# Substitutions in a minibinder against a recombinase domain protein

The target is a resolvase/invertase-type recombinase catalytic domain-containing protein from Actinomycetes.

Target sequence: MKPLIYGYMRVASDAPDDELDDIEQQMRRFAEVEGFCYATTFYECQNGSQAAFNELAEELQRTESHHVVVPSMSHISAHPILLAHMVQRLELDAAAQVVELCDVR

Starting binder sequence: SYSEKELKRRLKLIILTVLASRLMNGKPIPFEEVLAAVRKKIEEEAGNFTPAEVEKMRENAAKAAEEVLKEYPGFQ

This is the structural model for those sequences.
Amino acid sequence: MKPLIYGYMRVASDAPDDELDDIEQQMRRFAEVEGFCYATTFYECQNGSQAAFNELAEELQRTESHHVVVPSMSHISAHPILLAHMVQRLELDAAAQVVELCDVR
Amino acid sequence: SYSEKELKRRLKLIILTVLASRLMNGKPIPFEEVLAAVRKKIEEEAGNFTPAEVEKMRENAAKAAEEVLKEYPGFQ
Repeated sequence: MKPLIYGYMRVASDAPDDELDDIEQQMRRFAEVEGFCYATTFYECQNGSQAAFNELAEELQRTESHHVVVPSMSHISAHPILLAHMVQRLELDAAAQVVELCDVR
Repeated sequence: SYSEKELKRRLKLIILTVLASRLMNGKPIPFEEVLAAVRKKIEEEAGNFTPAEVEKMRENAAKAAEEVLKEYPGFQ
């Protein structure tokens, strides 16, 4: 049985659709290579928003899932304290770990 | 109940929550204000912990807050 993994990415309003599809495809390919079942992607569509991140955290808890893939940590937050806070919430509330695509080649 | 490592990580999260809230308000805060807010947050969350765990967090609050602020020196 493969564990679930969720994708999370922050989407700029002017980002080309094919660039977004390529990034999501990379996360899905990561899941396949690393032995995960890719559940779905959460998209954060507003600069500075955490709405989709909060929904991701709730979904992880509800499904008892422990894995998140992001294109890079800057998609969570570019501010070190906000990043640390958001990552620690996932680790402590859902026992979830975040992996960057960059960390896996 | 939480292990000692888990309780330390929970205290760190309380501290980060206090700092994140103040950062989103755009105000630098002195250490004593951070510590006061951390202590208030510990009491607000006390129902999620045993009395012994709450007491340990109270005892460690200042040291833990200092350690977090050292880790993020740009916060001021």

Every structure and outcome here is a computed prediction, not a laboratory measurement.

## R9->V, A20->R and L23->P

On the binder's first helix, R9 contacts the target's Q88, E91 and L92, A20 touches H85, and L23 meets H79, I81 and L82. Does combining R9->V, A20->R and L23->P improve binding, or is it a liability?

It's a predicted liability, and the starting design remains the baseline. No reliable binding position emerges. Proline may disrupt the helix, though any of the three could be responsible.

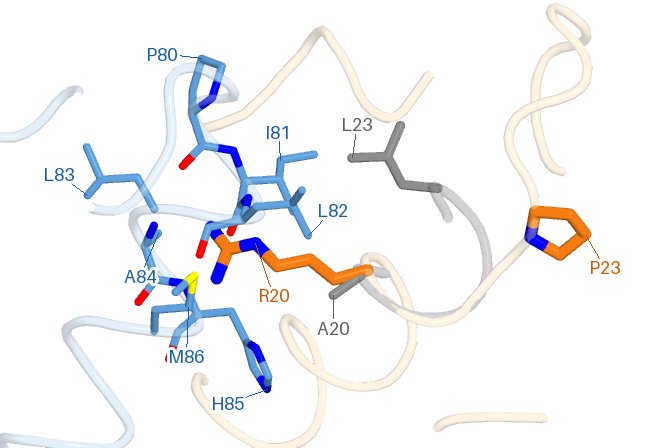
A20->R and L23->P on the baseline's pose near target residues P80 to M86, with old side chains gray, new ones orange and target residues blue. These views use one predicted model apiece and draw its polar contacts as dashes; the text follows the consensus of the predictions, so the two can differ.

## K12->R and Y72->F

Binder K12 grazes target Q88, while Y72, in a binder loop, rests on target P80, I81 and A84. Is pairing K12->R with Y72->F harmful or helpful?

Helpful, the prediction suggests, and this design becomes the baseline. R12 packs against Q88 and hydrogen-bonds to it, while F72 keeps tyrosine's partners. Arginine's reach and the less polar ring may both contribute.

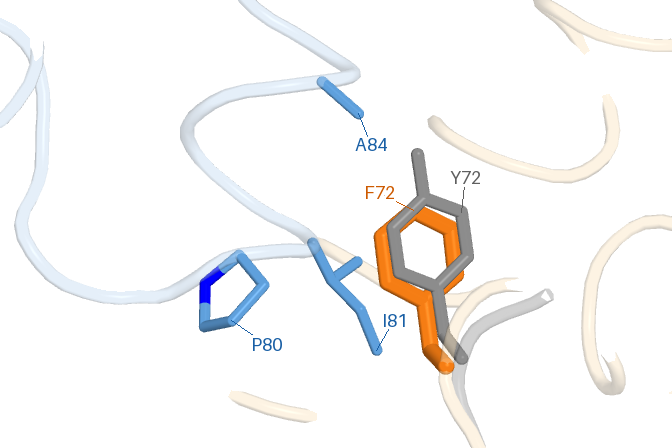
Y72->F beside target P80, I81 and A84.

## R9->S, L13->Y and F72->Y

Binder R9 forms a salt bridge with target E91, L13 lies against target Q88, R89 and L92, and F72 covers target P80, I81 and A84. R9->S, L13->Y and F72->Y: keep or toss?

Keep; predicted binding improves, and all three enter the baseline. Y13 retains leucine's partners and adds packing and a hydrogen bond with target H85. S9 gives up the salt bridge but gains a hydrogen bond to Q88. Y72 loses A84, while binder F75 picks up target H79. The gains plausibly outweigh the losses.

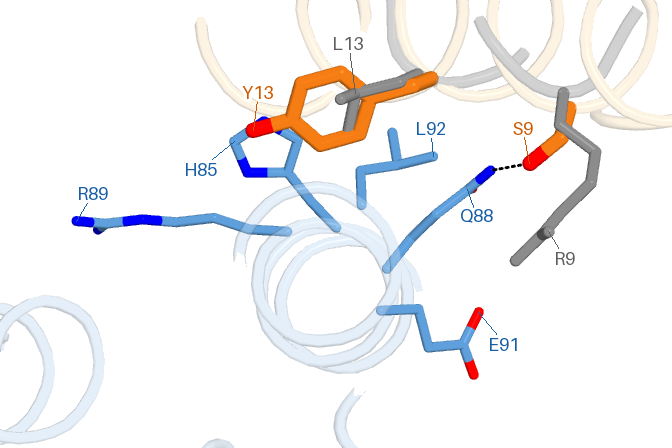
L13->Y and R9->S with target H85, Q88, R89, E91 and L92.

## Y13->F, L23->Y and F75->M

Binder Y13 hydrogen-bonds to target H85, L23 touches target H79 and I81, and F75 touches both of those and P80. Does the design with Y13->F, L23->Y and F75->M bind less well than the baseline?

Yes, less well in the prediction, so the baseline stands. F13 keeps its packing but lacks the hydroxyl that bonds to H85. Y23 retains only H79, and M75 only I81. Any of these losses could matter.

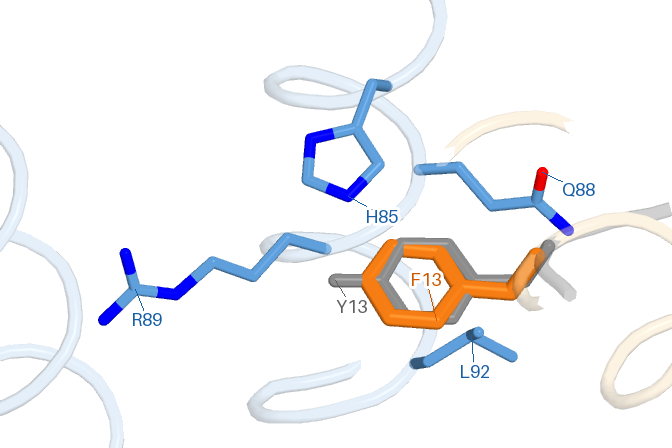
Y13->F among target H85, Q88, R89 and L92.

## R10->S and Y13->E

Binder R10 leans on target L92, and Y13 spans target H85, Q88, R89 and L92. Would R10->S with Y13->E leave the design binding any differently from the baseline?

Yes, far more weakly as modelled, and both are dropped. The binder cannot be placed with confidence. Smaller polar side chains probably cover the hydrophobic L92 poorly.

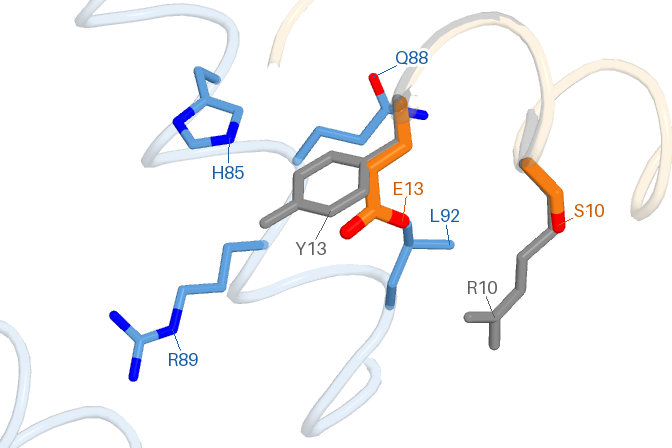
Y13->E and R10->S on the baseline's pose, with target H85, Q88, R89 and L92.

## Y13->L

Binder Y13 offers target H85 both ring packing and a hydrogen bond. Would you expect Y13->L alone to help the binder engage the target?

No, it is expected to hinder engagement severely, so tyrosine stays. No dependable complex forms, suggesting that this baseline relies on tyrosine's hold on H85. Earlier designs dock with L13 alongside R9, so the need seems to depend on the surrounding residues.

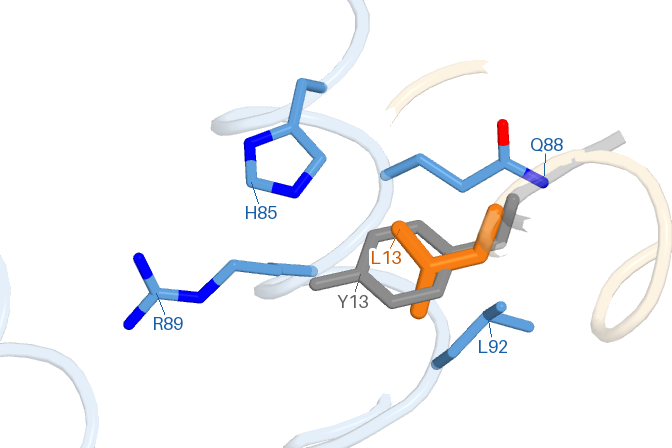
Y13->L near target H85, Q88, R89 and L92.

## T17->Q, L23->Q and Y72->V

Binder T17 hydrogen-bonds to target H85, L23 meets target H79 and I81, and Y72 meets target P80 and I81. Does combining T17->Q, L23->Q and Y72->V improve binding, or is it a liability?

It's a large predicted liability and is set aside. The binder docks differently: Q17 touches H85 without the hydrogen bond, Q23 bonds to target S77, and V72 moves to target H79 and L82. Changing polar and hydrophobic anchors together may undo the original fit.

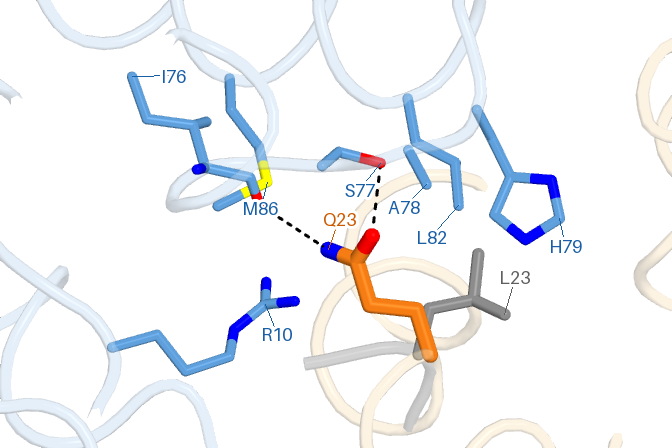
L23->Q, with the old binder laid onto the new pose, near target S77, H79 and L82.

## R12->Q, Y13->Q and A20->L

Binder R12 bonds to target Q88, while Y13 and A20 both contact target H85. Is the set R12->Q, Y13->Q and A20->L harmful or helpful?

Very harmful, by the prediction, and the baseline is unchanged. There is no trustworthy pose to inspect, but losing the aromatic ring or crowding H85 with leucine could each contribute.

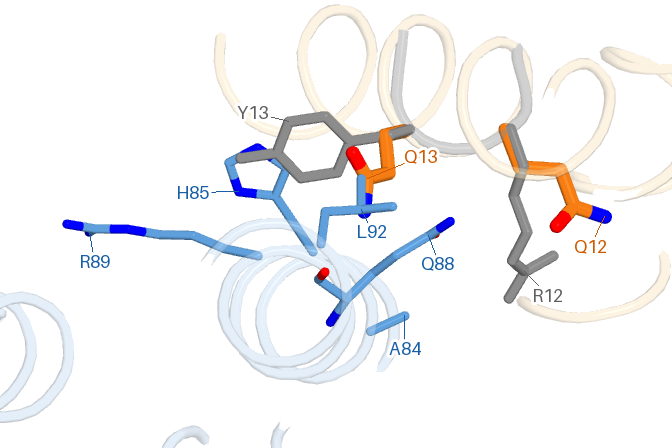
Y13->Q and R12->Q on the baseline's pose, with target A84, H85, Q88, R89 and L92.

## R12->E and L16->H

Binder R12 holds target Q88, and L16 sits against target A84 and H85. R12->E and L16->H: keep or toss?

Toss; predicted binding worsens sharply, leaving the binder's placement uncertain. Glutamate cannot donate arginine's hydrogen bond, and histidine may be too polar beside A84.

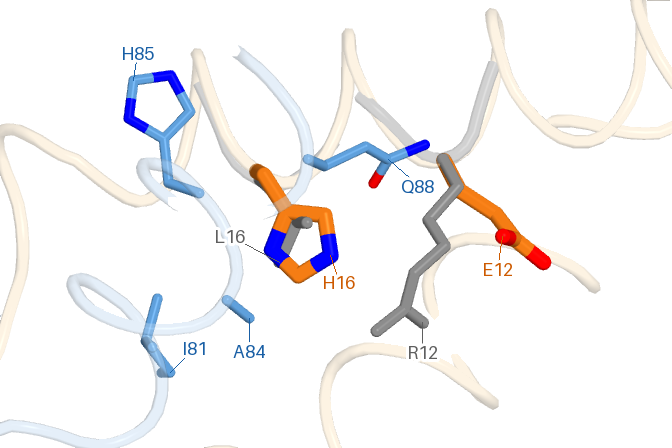
L16->H and R12->E on the baseline's pose, with target I81, A84, H85 and Q88.

## Y72->F

Binder Y72 rests on target P80 and I81. Does the Y72->F design bind less well than the baseline?

No, it is predicted to bind better and becomes the baseline. F72 also reaches target A84, and binder L16 gains target Q88, although binder S9 loses a hydrogen bond to Q88 and A20 leaves target H85. Proline, isoleucine and alanine form a nonpolar patch, which likely prefers a ring without a hydroxyl.

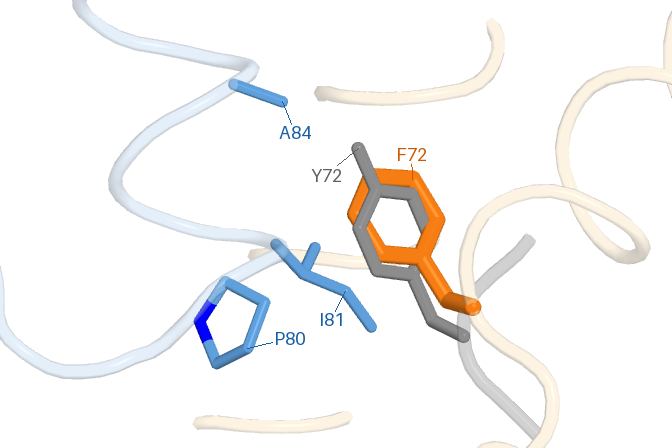
Y72->F against target P80, I81 and A84.

## F72->L

Binder F72 now covers target P80, I81 and A84. Would F72->L leave the design binding any differently?

Yes, more weakly as computed, so phenylalanine stays. L72 keeps P80 and I81 but misses A84. Being hydrophobic seems insufficient without the breadth to span the patch.

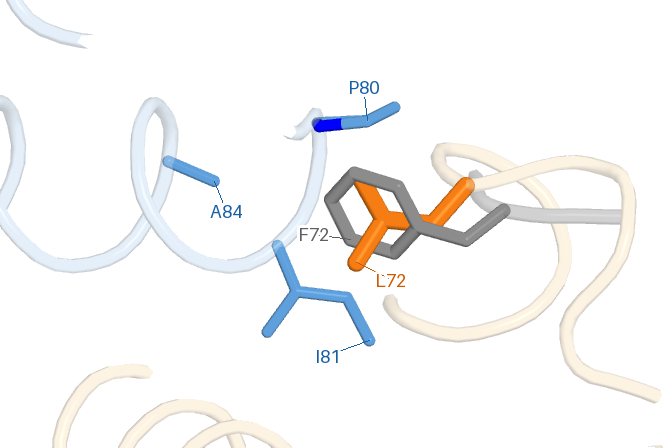
F72->L beside target P80, I81 and A84.

## R12->E and F72->V

Binder R12 bonds to target Q88, and F72 spans the patch around target I81. Would you expect R12->E with F72->V to help engagement?

No, the pair is predicted to hinder it greatly and is discarded. No convincing docking results. Valine is smaller still than leucine, and R12->E again removes a hydrogen-bond donor, but their effects cannot be separated.

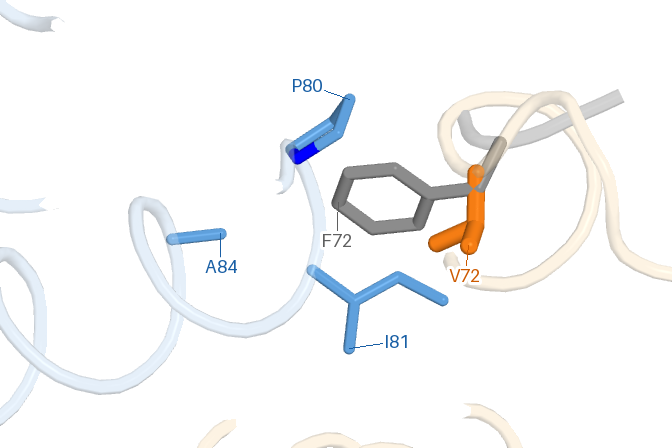
F72->V on the baseline's pose, with target P80, I81 and A84.

## L23->V

Binder L23 touches target H79 and I81. Does L23->V improve binding, or is it a liability?

It improves predicted binding and joins the baseline. V23 keeps both partners and adds target L82. Binder S9 regains its bond to target Q88, A20 returns to target H85, and F75 meets target P80. The shorter side chain may let the helix settle more snugly.

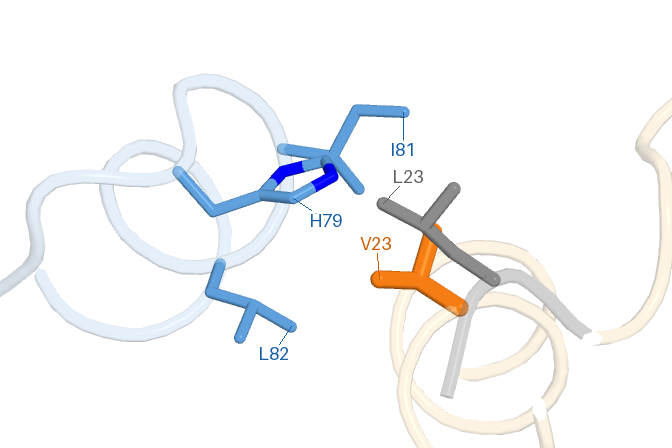
L23->V with target H79, I81 and L82.

## S9->A, Y13->L and F75->A

Binder S9 and Y13 bond to target Q88 and H85 respectively, and F75 covers target H79, P80 and I81. Is the set S9->A, Y13->L and F75->A harmful or helpful?

Neither, apparently: predicted binding is about the same, and the baseline stays. L13 loses H85 and A75 only brushes I81. However, A9 makes a backbone hydrogen bond with Q88 and touches target L92, while binder R10 gains a bond to L92's backbone and a salt bridge with target D93. These gains, or the presence of V23 and F72, may explain why Y13->L is tolerated here.

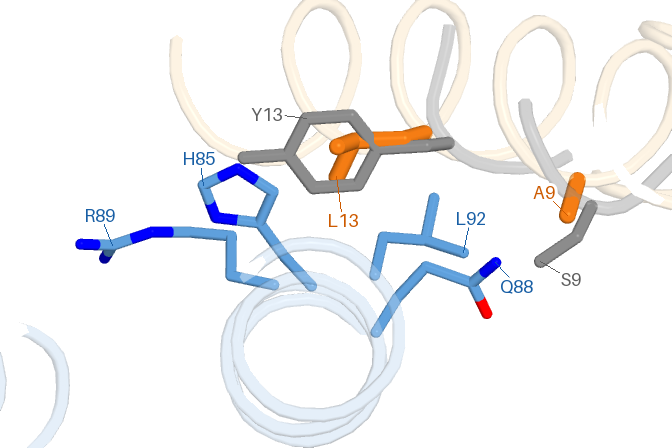
Y13->L and S9->A near target H85, Q88, R89 and L92.

## T17->L

Binder T17 hydrogen-bonds to target H85. T17->L: keep or toss?

Toss; modelled binding worsens greatly. L17 touches H85 but cannot bond to it. Binder M24 also loses target L82, and F75 loses target H79 and P80. A small hydroxyl-bearing residue probably satisfies the histidine while allowing close packing nearby.

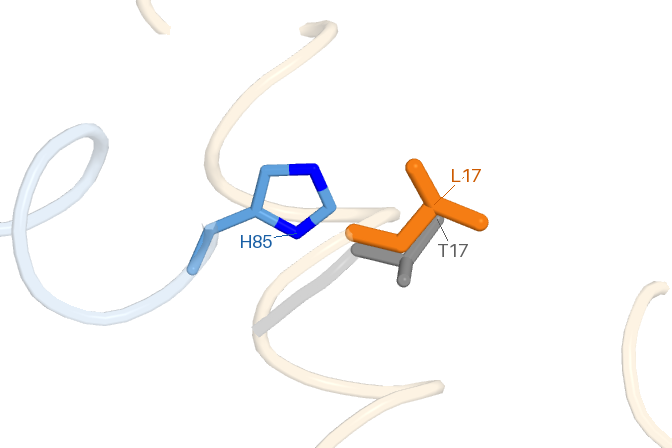
T17->L beside target H85.

## A20->G

The methyl group of binder A20 rests on target H85. Does the A20->G design bind less well than the baseline?

Yes, less well as predicted, so alanine stays. G20 only skims target I81 and L82, and binder S9, M24 and F75 each lose contact with a partner. Glycine likely costs both packing and helix stability.

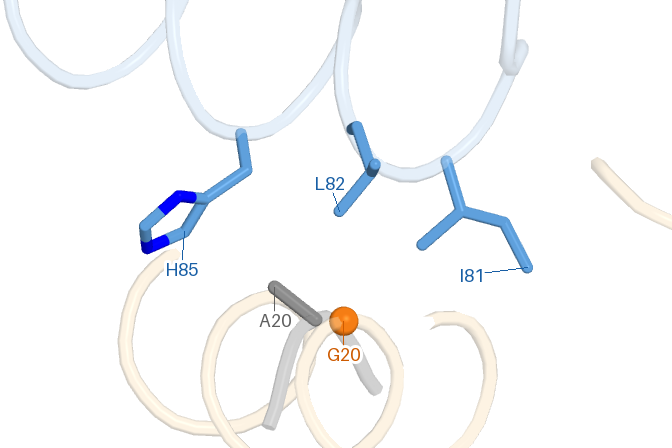
A20->G near target I81, L82 and H85.

## S9->T and L19->K

Binder S9 bonds to target Q88, and L19 scarcely reaches target I81. Would S9->T with L19->K leave the design binding any differently?

Yes, more weakly in the prediction, and neither is kept. T9 has only a backbone hydrogen bond with Q88, while K19 lies against I81. The altered bond or a charge beside the nonpolar patch could be the cost.

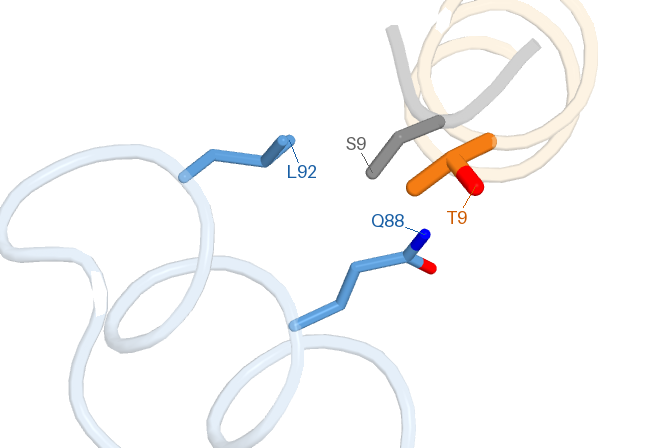
S9->T with target Q88 and L92.

## R10->W and Y13->K

Binder R10 touches target L92, and Y13 bonds to target H85 while packing along its helix. Would you expect R10->W with Y13->K to help engagement?

No, it is expected to hinder engagement badly, and the baseline holds. W10 still touches L92. K13 forms a salt bridge with target D93 but abandons H85, and binder S9 trades its bond to target Q88 for contact with L92. The new charge pair apparently cannot repay these changes.

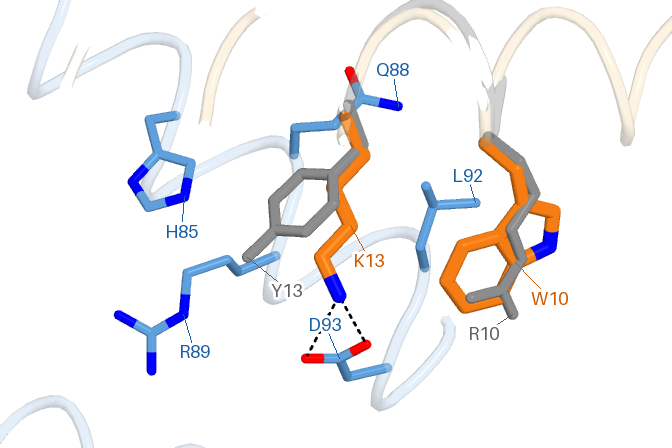
Y13->K and R10->W among target H85, Q88, R89, L92 and D93.

## L16->F and V23->E

Binder L16 contacts target A84, H85 and Q88, and V23 contacts target H79, I81 and L82. Does L16->F with V23->E improve binding, or is it a liability?

It's a major predicted liability and is not carried forward. F16 keeps the same partners, and E23 bonds to the backbone of I81 and L82. Binder L19 gains I81, but R12 loses its bond to Q88, and F75 loses target H79 and P80. Extra bulk, or a charge amid hydrophobic residues, may unsettle the fit.

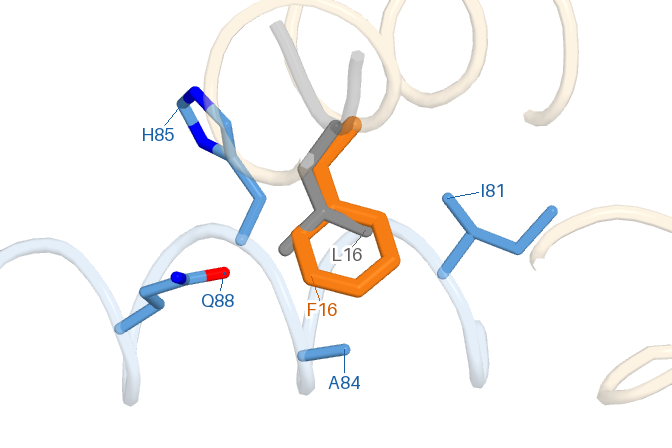
L16->F near target I81, A84, H85 and Q88.

## What this target wants from a binder

The best design carries R9->S, K12->R, L13->Y, L23->V and Y72->F. It is predicted to bind far better than the starting design, with a confidently modelled interface.

Its sequence: SYSEKELKSRLRYIILTVLASRVMNGKPIPFEEVLAAVRKKIEEEAGNFTPAEVEKMRENAAKAAEEVLKEFPGFQ

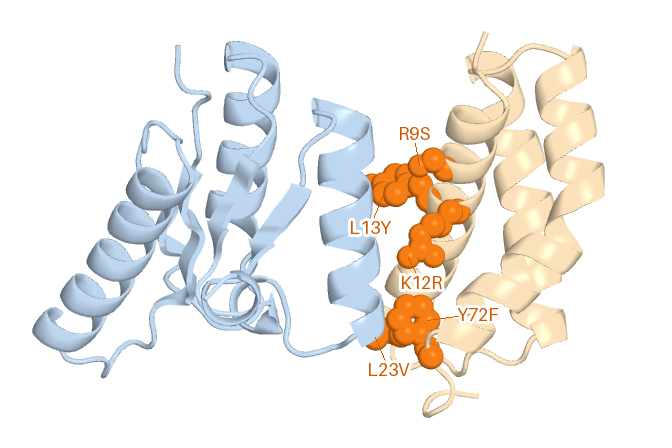
The whole final complex, with the target pale blue, the binder pale orange and side chains that differ from the start as orange spheres.

The predictions favor a binder helix that surrounds target H85, with hydrogen bonds from T17 and Y13 and compact packing from L16 and A20. Leucine is costly at 17, and at 13 it is tolerated only in some backgrounds. Target Q88 pairs with binder R12 and S9, and target L92 with binder R10, though these three binder positions never change alone.

Around target H79 to A84, the predictions favor nonpolar side chains of fitting size: valine over leucine at binder position 23, and phenylalanine over tyrosine or leucine at 72. Binder F75 adds coverage but is not always needed. They disfavor glycine at 20 and, on the evidence of combined substitutions only, glutamate at 12, charged residues or glutamine at 13, bulk at 20, and proline or polar residues at 23.